A rhodanese-like protein from Pleurocapsales presents a chemically mixed site, built largely from loops. Exposed backbone groups lie among methionines, aromatic rings and charged side chains, so a binder must cover nonpolar surface while accommodating polar groups that would otherwise face water.

Target sequence: MSEPKAEAKPILEAKETLSETVPTPPKLTSISSAQALKERLDWGEPALTIIDARDRGAYLEERIMGAMLMSDVNNLSENRDIYVYGKSNEEAAEAANNLRQAGFENVSQLQGGLAGWKAIDGFTEGRAA

Starting minibinder, 63 residues: SLKIAEKLLRALLRHMLFGGKPSEEEGNKYYKKMFKKFSKEFPEVTEEIAEKIWQEVLEEYRQ

The binder's first helix lies against target L41, G44, M65, M68, W117 and F123, and its second against target W43, G44, P46, S77 and R80. All structures and changes in binding described here are computed predictions, unconfirmed by experiment. Each mutant is made from, and compared with, the best design so far, called the incumbent.

## Mutant 1: position 12

Changing L to H at position 12, in the first helix, ranks better. Leucine only grazes target L41, E45, L48 and R80, whereas histidine hydrogen-bonds to the backbone of target E45 and L48 and rests against P46 and L48. A polar side chain appears to suit this exposed backbone, and the mutant becomes the incumbent.

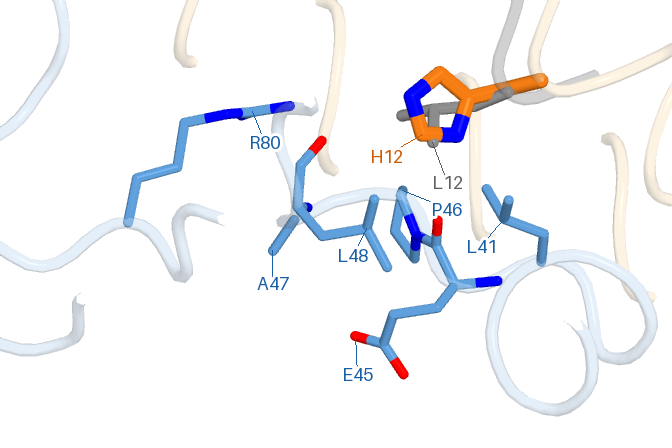
L to H at position 12, with the old side chain gray, the new one orange and target residues, including E45, P46 and L48, blue. The close-ups each come from a single predicted structure, whose polar contacts are dashed; the text counts only contacts that most of the models share.

## Mutant 2: position 37

With K to N at position 37, in the second helix, the rank is about the same. The shorter asparagine keeps contact with target P46 but loses A47, while binder E41 gains a hydrogen bond to the target S77 backbone. These changes may offset each other, and lysine stays.

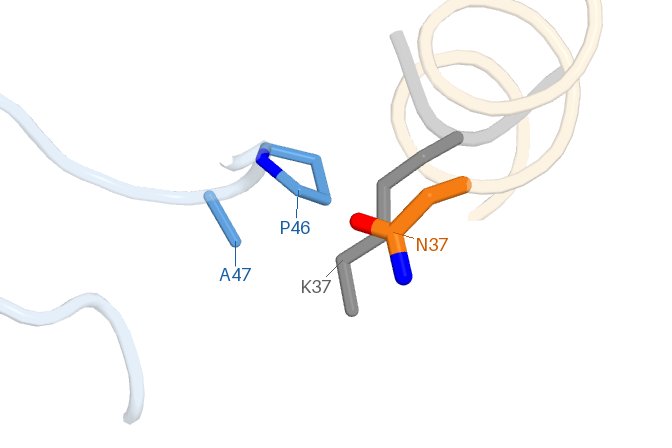
K to N at position 37, beside target P46 and A47.

## Mutant 3: position 15

The mutant with H to N at position 15 is expected to be a far weaker binder. This first-helix histidine sits against target L41, M65 and W117 and hydrogen-bonds to the M65 backbone. The mutant cannot be placed reliably, so loss of ring packing is only a plausible cause.

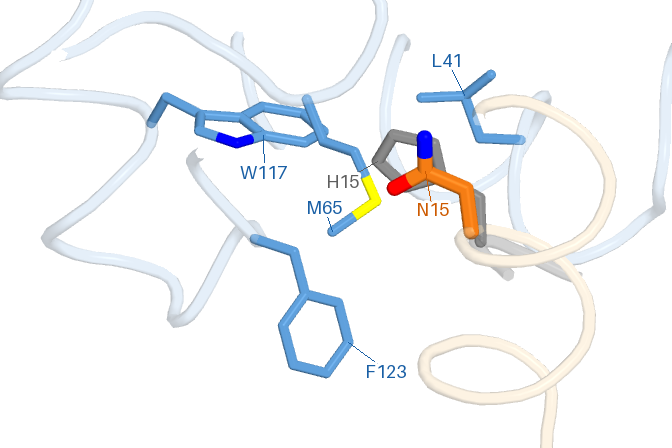
H to N at position 15, near target L41, M65 and W117.

## Mutant 4: position 41

E to W at position 41, in the second helix, ranks worse. Glutamate forms a salt bridge with target R80. Tryptophan lies against target A47 and R80 and hydrogen-bonds to N79, but these contacts apparently do not repay the lost charge pairing.

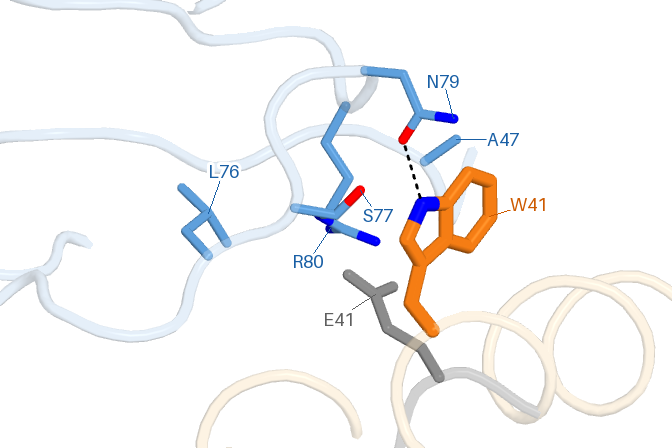
E to W at position 41, with target A47, N79 and R80.

## Mutant 5: positions 14 and 41

Combining R to Q at position 14 with E to R at position 41 ranks far worse. The binder adopts a different pose. Position 14 loses target M65 and finds no stable partner, while position 41 trades its salt bridge with target R80 for a glancing contact with W43. The two effects cannot be separated here.

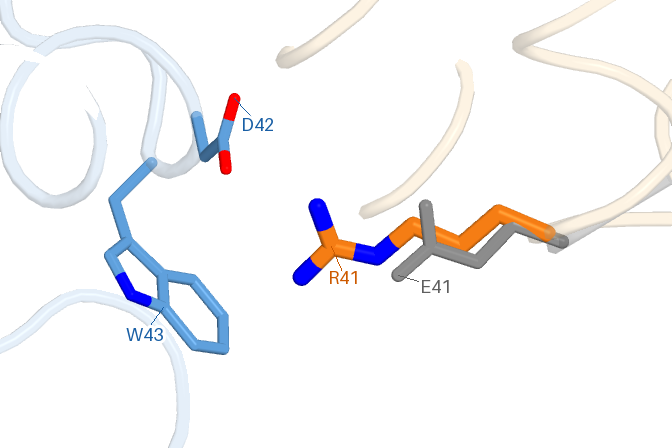
E to R at position 41, near target D42 and W43, with the old binder superimposed on the new pose.

## Mutant 6: positions 34 and 41

M to E at position 34 and E to A at position 41 together are expected to give a much weaker binder. In the incumbent, M34 covers target G44 and P46, and binder E41 pairs with target R80. No dependable pose emerges, although placing a charge against proline and deleting a salt bridge could both be costly.

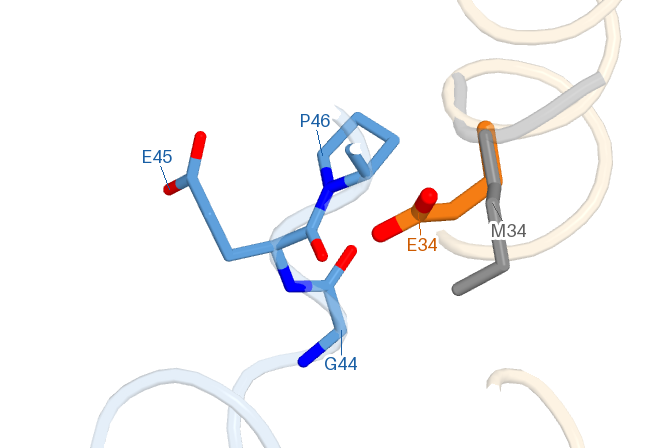
M to E at position 34, near target G44 and P46, with the mutant superimposed on the incumbent's pose.

## Mutant 7: position 12

H to N at position 12 ranks far better and is carried forward. Histidine bonds to the backbone of target E45 and L48, asparagine to that of A47 and L48. Binder A11 now also meets target G66, and binder F38 meets target A47 and R80. The compact amide probably satisfies the loop while letting both helices settle closer.

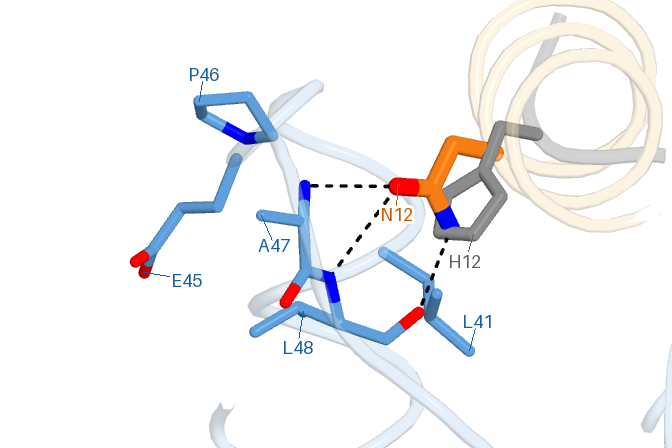
H to N at position 12, beside target E45, A47 and L48.

## Mutant 8: position 7

K to Q at position 7, in the first helix, leaves the rank essentially unchanged and is not retained. Lysine hydrogen-bonds to target Y59 and lies along M68, whereas glutamine only brushes M68. The lysine contacts therefore seem to contribute little.

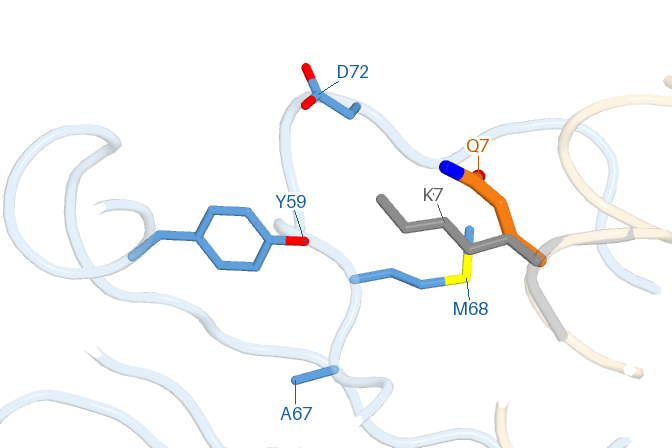
K to Q at position 7, near target Y59 and M68.

## Mutant 9: position 7

The mutant with K to V at position 7 ranks about level with the incumbent, which stays. Valine touches target M68 but cannot hydrogen-bond to Y59, and binder L8 gains contact with target T49. The position appears to tolerate quite different chemistries.

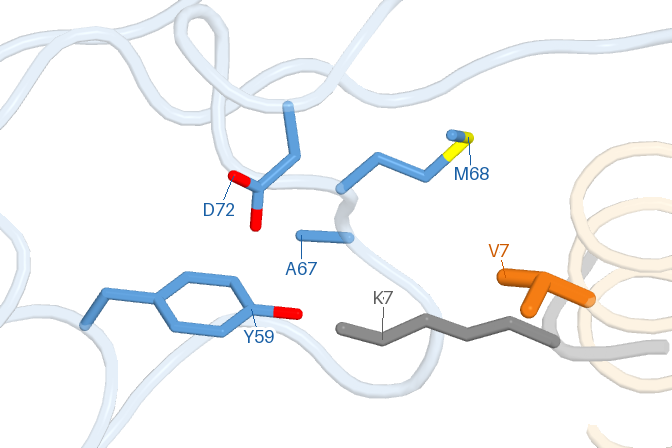
K to V at position 7, near target Y59 and M68.

## Mutant 10: positions 4 and 8

Pairing I to V at position 4 with L to E at position 8 ranks far worse. Both first-helix positions keep contact with target M68, though position 4 loses target N75. Glutamate adds a hydrogen bond to target T49 and a salt bridge with R80, but binder K7 loses its bond to target Y59 and binder E41 its packing against target R80. Partial burial of the new charge may cost more than it returns, although neither mutation is tested alone.

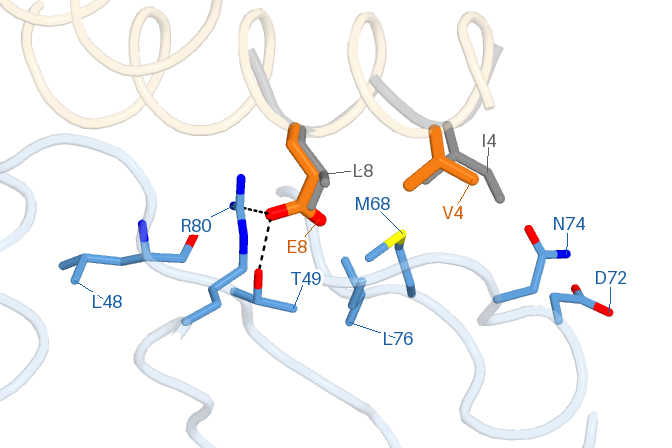
I to V at position 4 and L to E at position 8, with target T49, M68 and R80.

## Mutant 11: position 8

A much weaker binder is expected from L to W at position 8. Leucine touches only target M68, while tryptophan also reaches T49, G66 and R80 and bonds to the G66 backbone. However, the pose shifts, breaking the links from binder K7, A11 and N12 to target Y59, G66 and A47, respectively. The indole seems too bulky for this space.

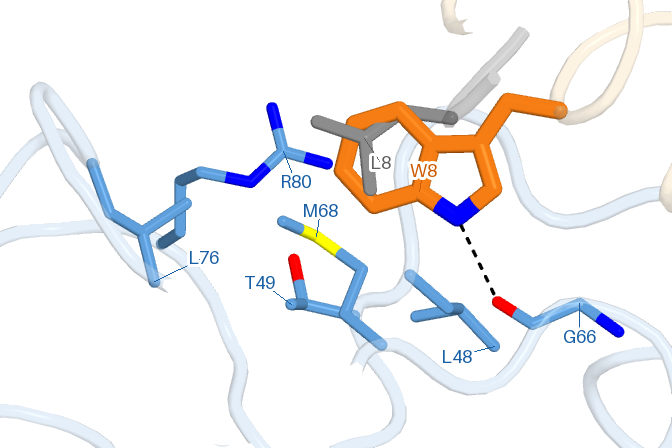
L to W at position 8, among target T49, G66, M68 and R80.

## Mutant 12: positions 7 and 30

K to R at position 7 with Y to K at position 30 ranks better, and both mutations enter the incumbent. Arginine preserves the contacts with target Y59 and M68. In the second helix, tyrosine rests on target W43 and G44, whereas lysine lies along W43 and hydrogen-bonds to its backbone. Binder L8 also gains target T49, and binder E41 bonds to target S77. The new backbone bond may help, but the gain belongs to the pair.

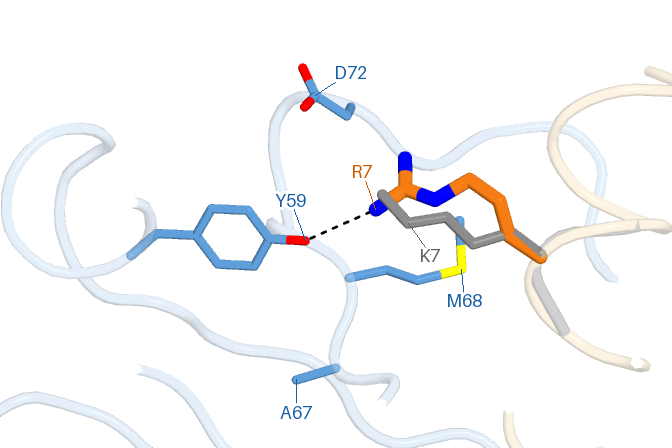
K to R at position 7, beside target Y59 and M68.

## Mutant 13: positions 8 and 30

The mutant carrying L to M at position 8 and K to Q at position 30 is expected to be a weaker binder. Methionine keeps target M68 but exchanges T49 for L76 and R80. Glutamine only skims target W43 and G44, losing the backbone bond, and binder E41 no longer bonds to target S77. Either mutation could be responsible.

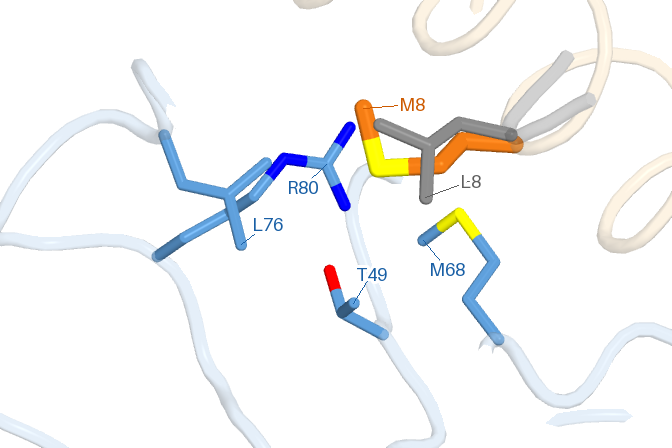
L to M at position 8, with target T49, M68, L76 and R80.

## Mutant 14: positions 16 and 38

Together, M to R at position 16 and F to W at position 38 rank far worse. Binder M16 originally covers target G44, and binder F38 lies against target A47 and R80. Added charge or bulk may disrupt this fit, but without a trustworthy pose the cause remains open.

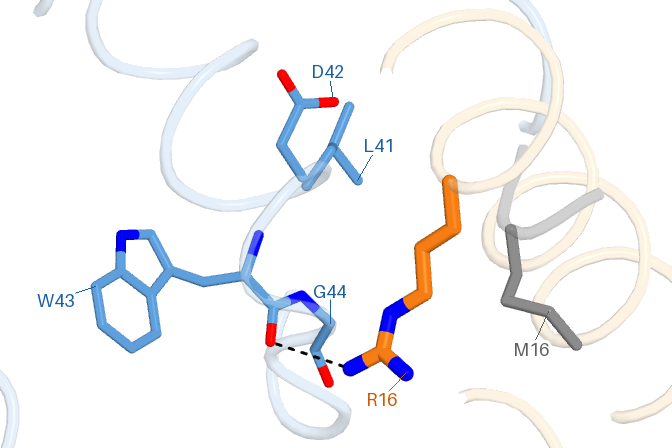
M to R at position 16, near target W43 and G44.

## Mutant 15: positions 15 and 30

With H to N at position 15 and K to R at position 30, the design ranks worse. Asparagine keeps target L41 and M65, including the backbone bond, but loses W117. Arginine stays against target W43 while its bond moves to the D42 backbone. Binder N12 loses both its backbone partners, and binder F38 leaves target A47. The result agrees with mutant 3 in favoring histidine, though arginine may contribute.

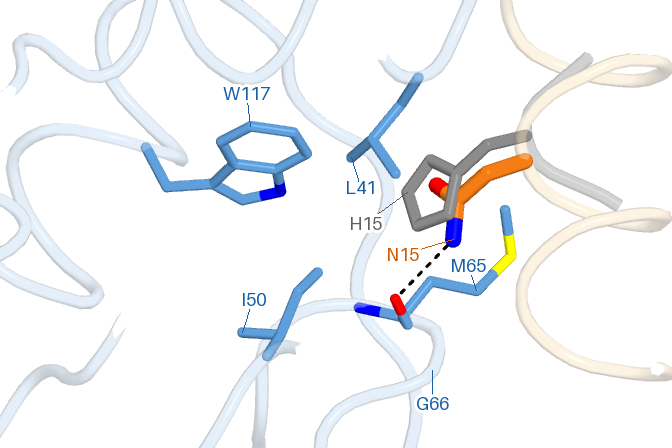
H to N at position 15, among target L41, M65 and W117.

## Mutant 16: position 19

G to N at position 19, in the first helix, is expected to yield a far weaker binder. Glycine lies just within reach of target D42 and F123. Asparagine presses against F123, but binder K30 loses target W43, and one backbone bond from binder N12 moves from target A47 to P46. There may be too little room for this side chain.

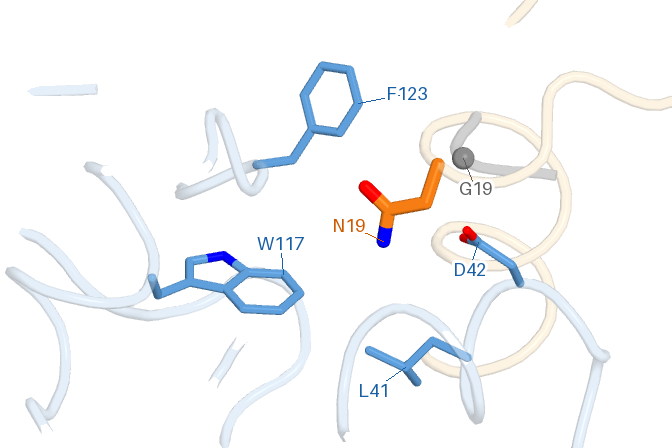
G to N at position 19, near target D42 and F123.

## Mutant 17: position 41

On its own, E to R at position 41 ranks worse. The hydrogen bond to target S77 and the salt bridge with R80 give way to two neighboring positive charges, and binder K37 loses target A47. As with tryptophan, lost charge pairing is the likely cause, here with added repulsion.

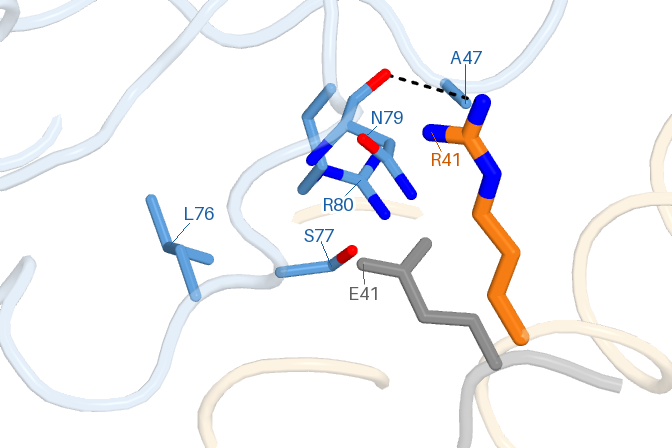
E to R at position 41, beside target S77 and R80.

## Mutant 18: position 16

The mutation M to K at position 16 ranks far worse. Lysine keeps the contact with target G44 and adds bonds to the D42 and W43 backbone. Meanwhile, binder K30 loses target W43, and binder N12 loses its bond to target A47. The new lysine may compete with binder K30 for the same stretch of backbone.

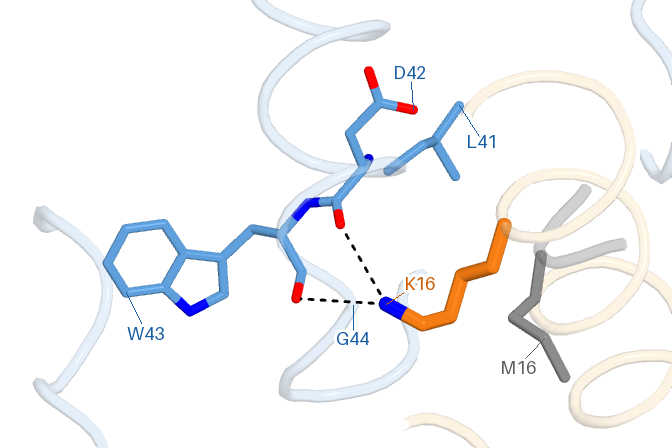
M to K at position 16, with target D42, W43 and G44.

## Final design and site preferences

The best design is mutant 12, which is expected to be a far stronger binder than the start. It carries K to R at position 7, L to N at position 12 and Y to K at position 30, and its interface is modelled with confidence.

Final sequence: SLKIAERLLRANLRHMLFGGKPSEEEGNKKYKKMFKKFSKEFPEVTEEIAEKIWQEVLEEYRQ

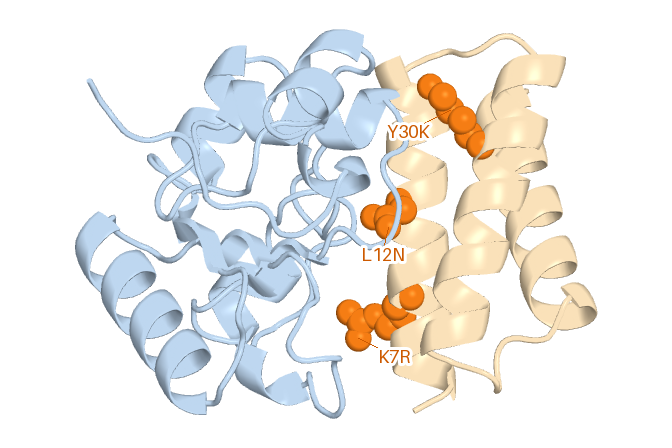
The final complex, with the target pale blue, the binder pale orange and side chains that differ from the start as orange spheres.

The predictions most clearly favor a compact polar residue at binder position 12, where asparagine bonds to the backbone of target A47 and L48. They also favor histidine at 15 against target L41, M65 and W117, and glutamate at 41 opposite target R80. Around these, they prefer leucine at 8 against target M68, methionine at 16 over target G44, and glycine at 19. Support for binder K30, M34 and F38 comes only from paired mutations, while positions 7 and 37 tolerate the substitutions tried.

The predictions disfavor a bulky ring at 8, positive charge at 16 or 41, and asparagine at 15 or 19. Extra local contacts tend not to help when they come at the expense of existing bonds to the target's backbone.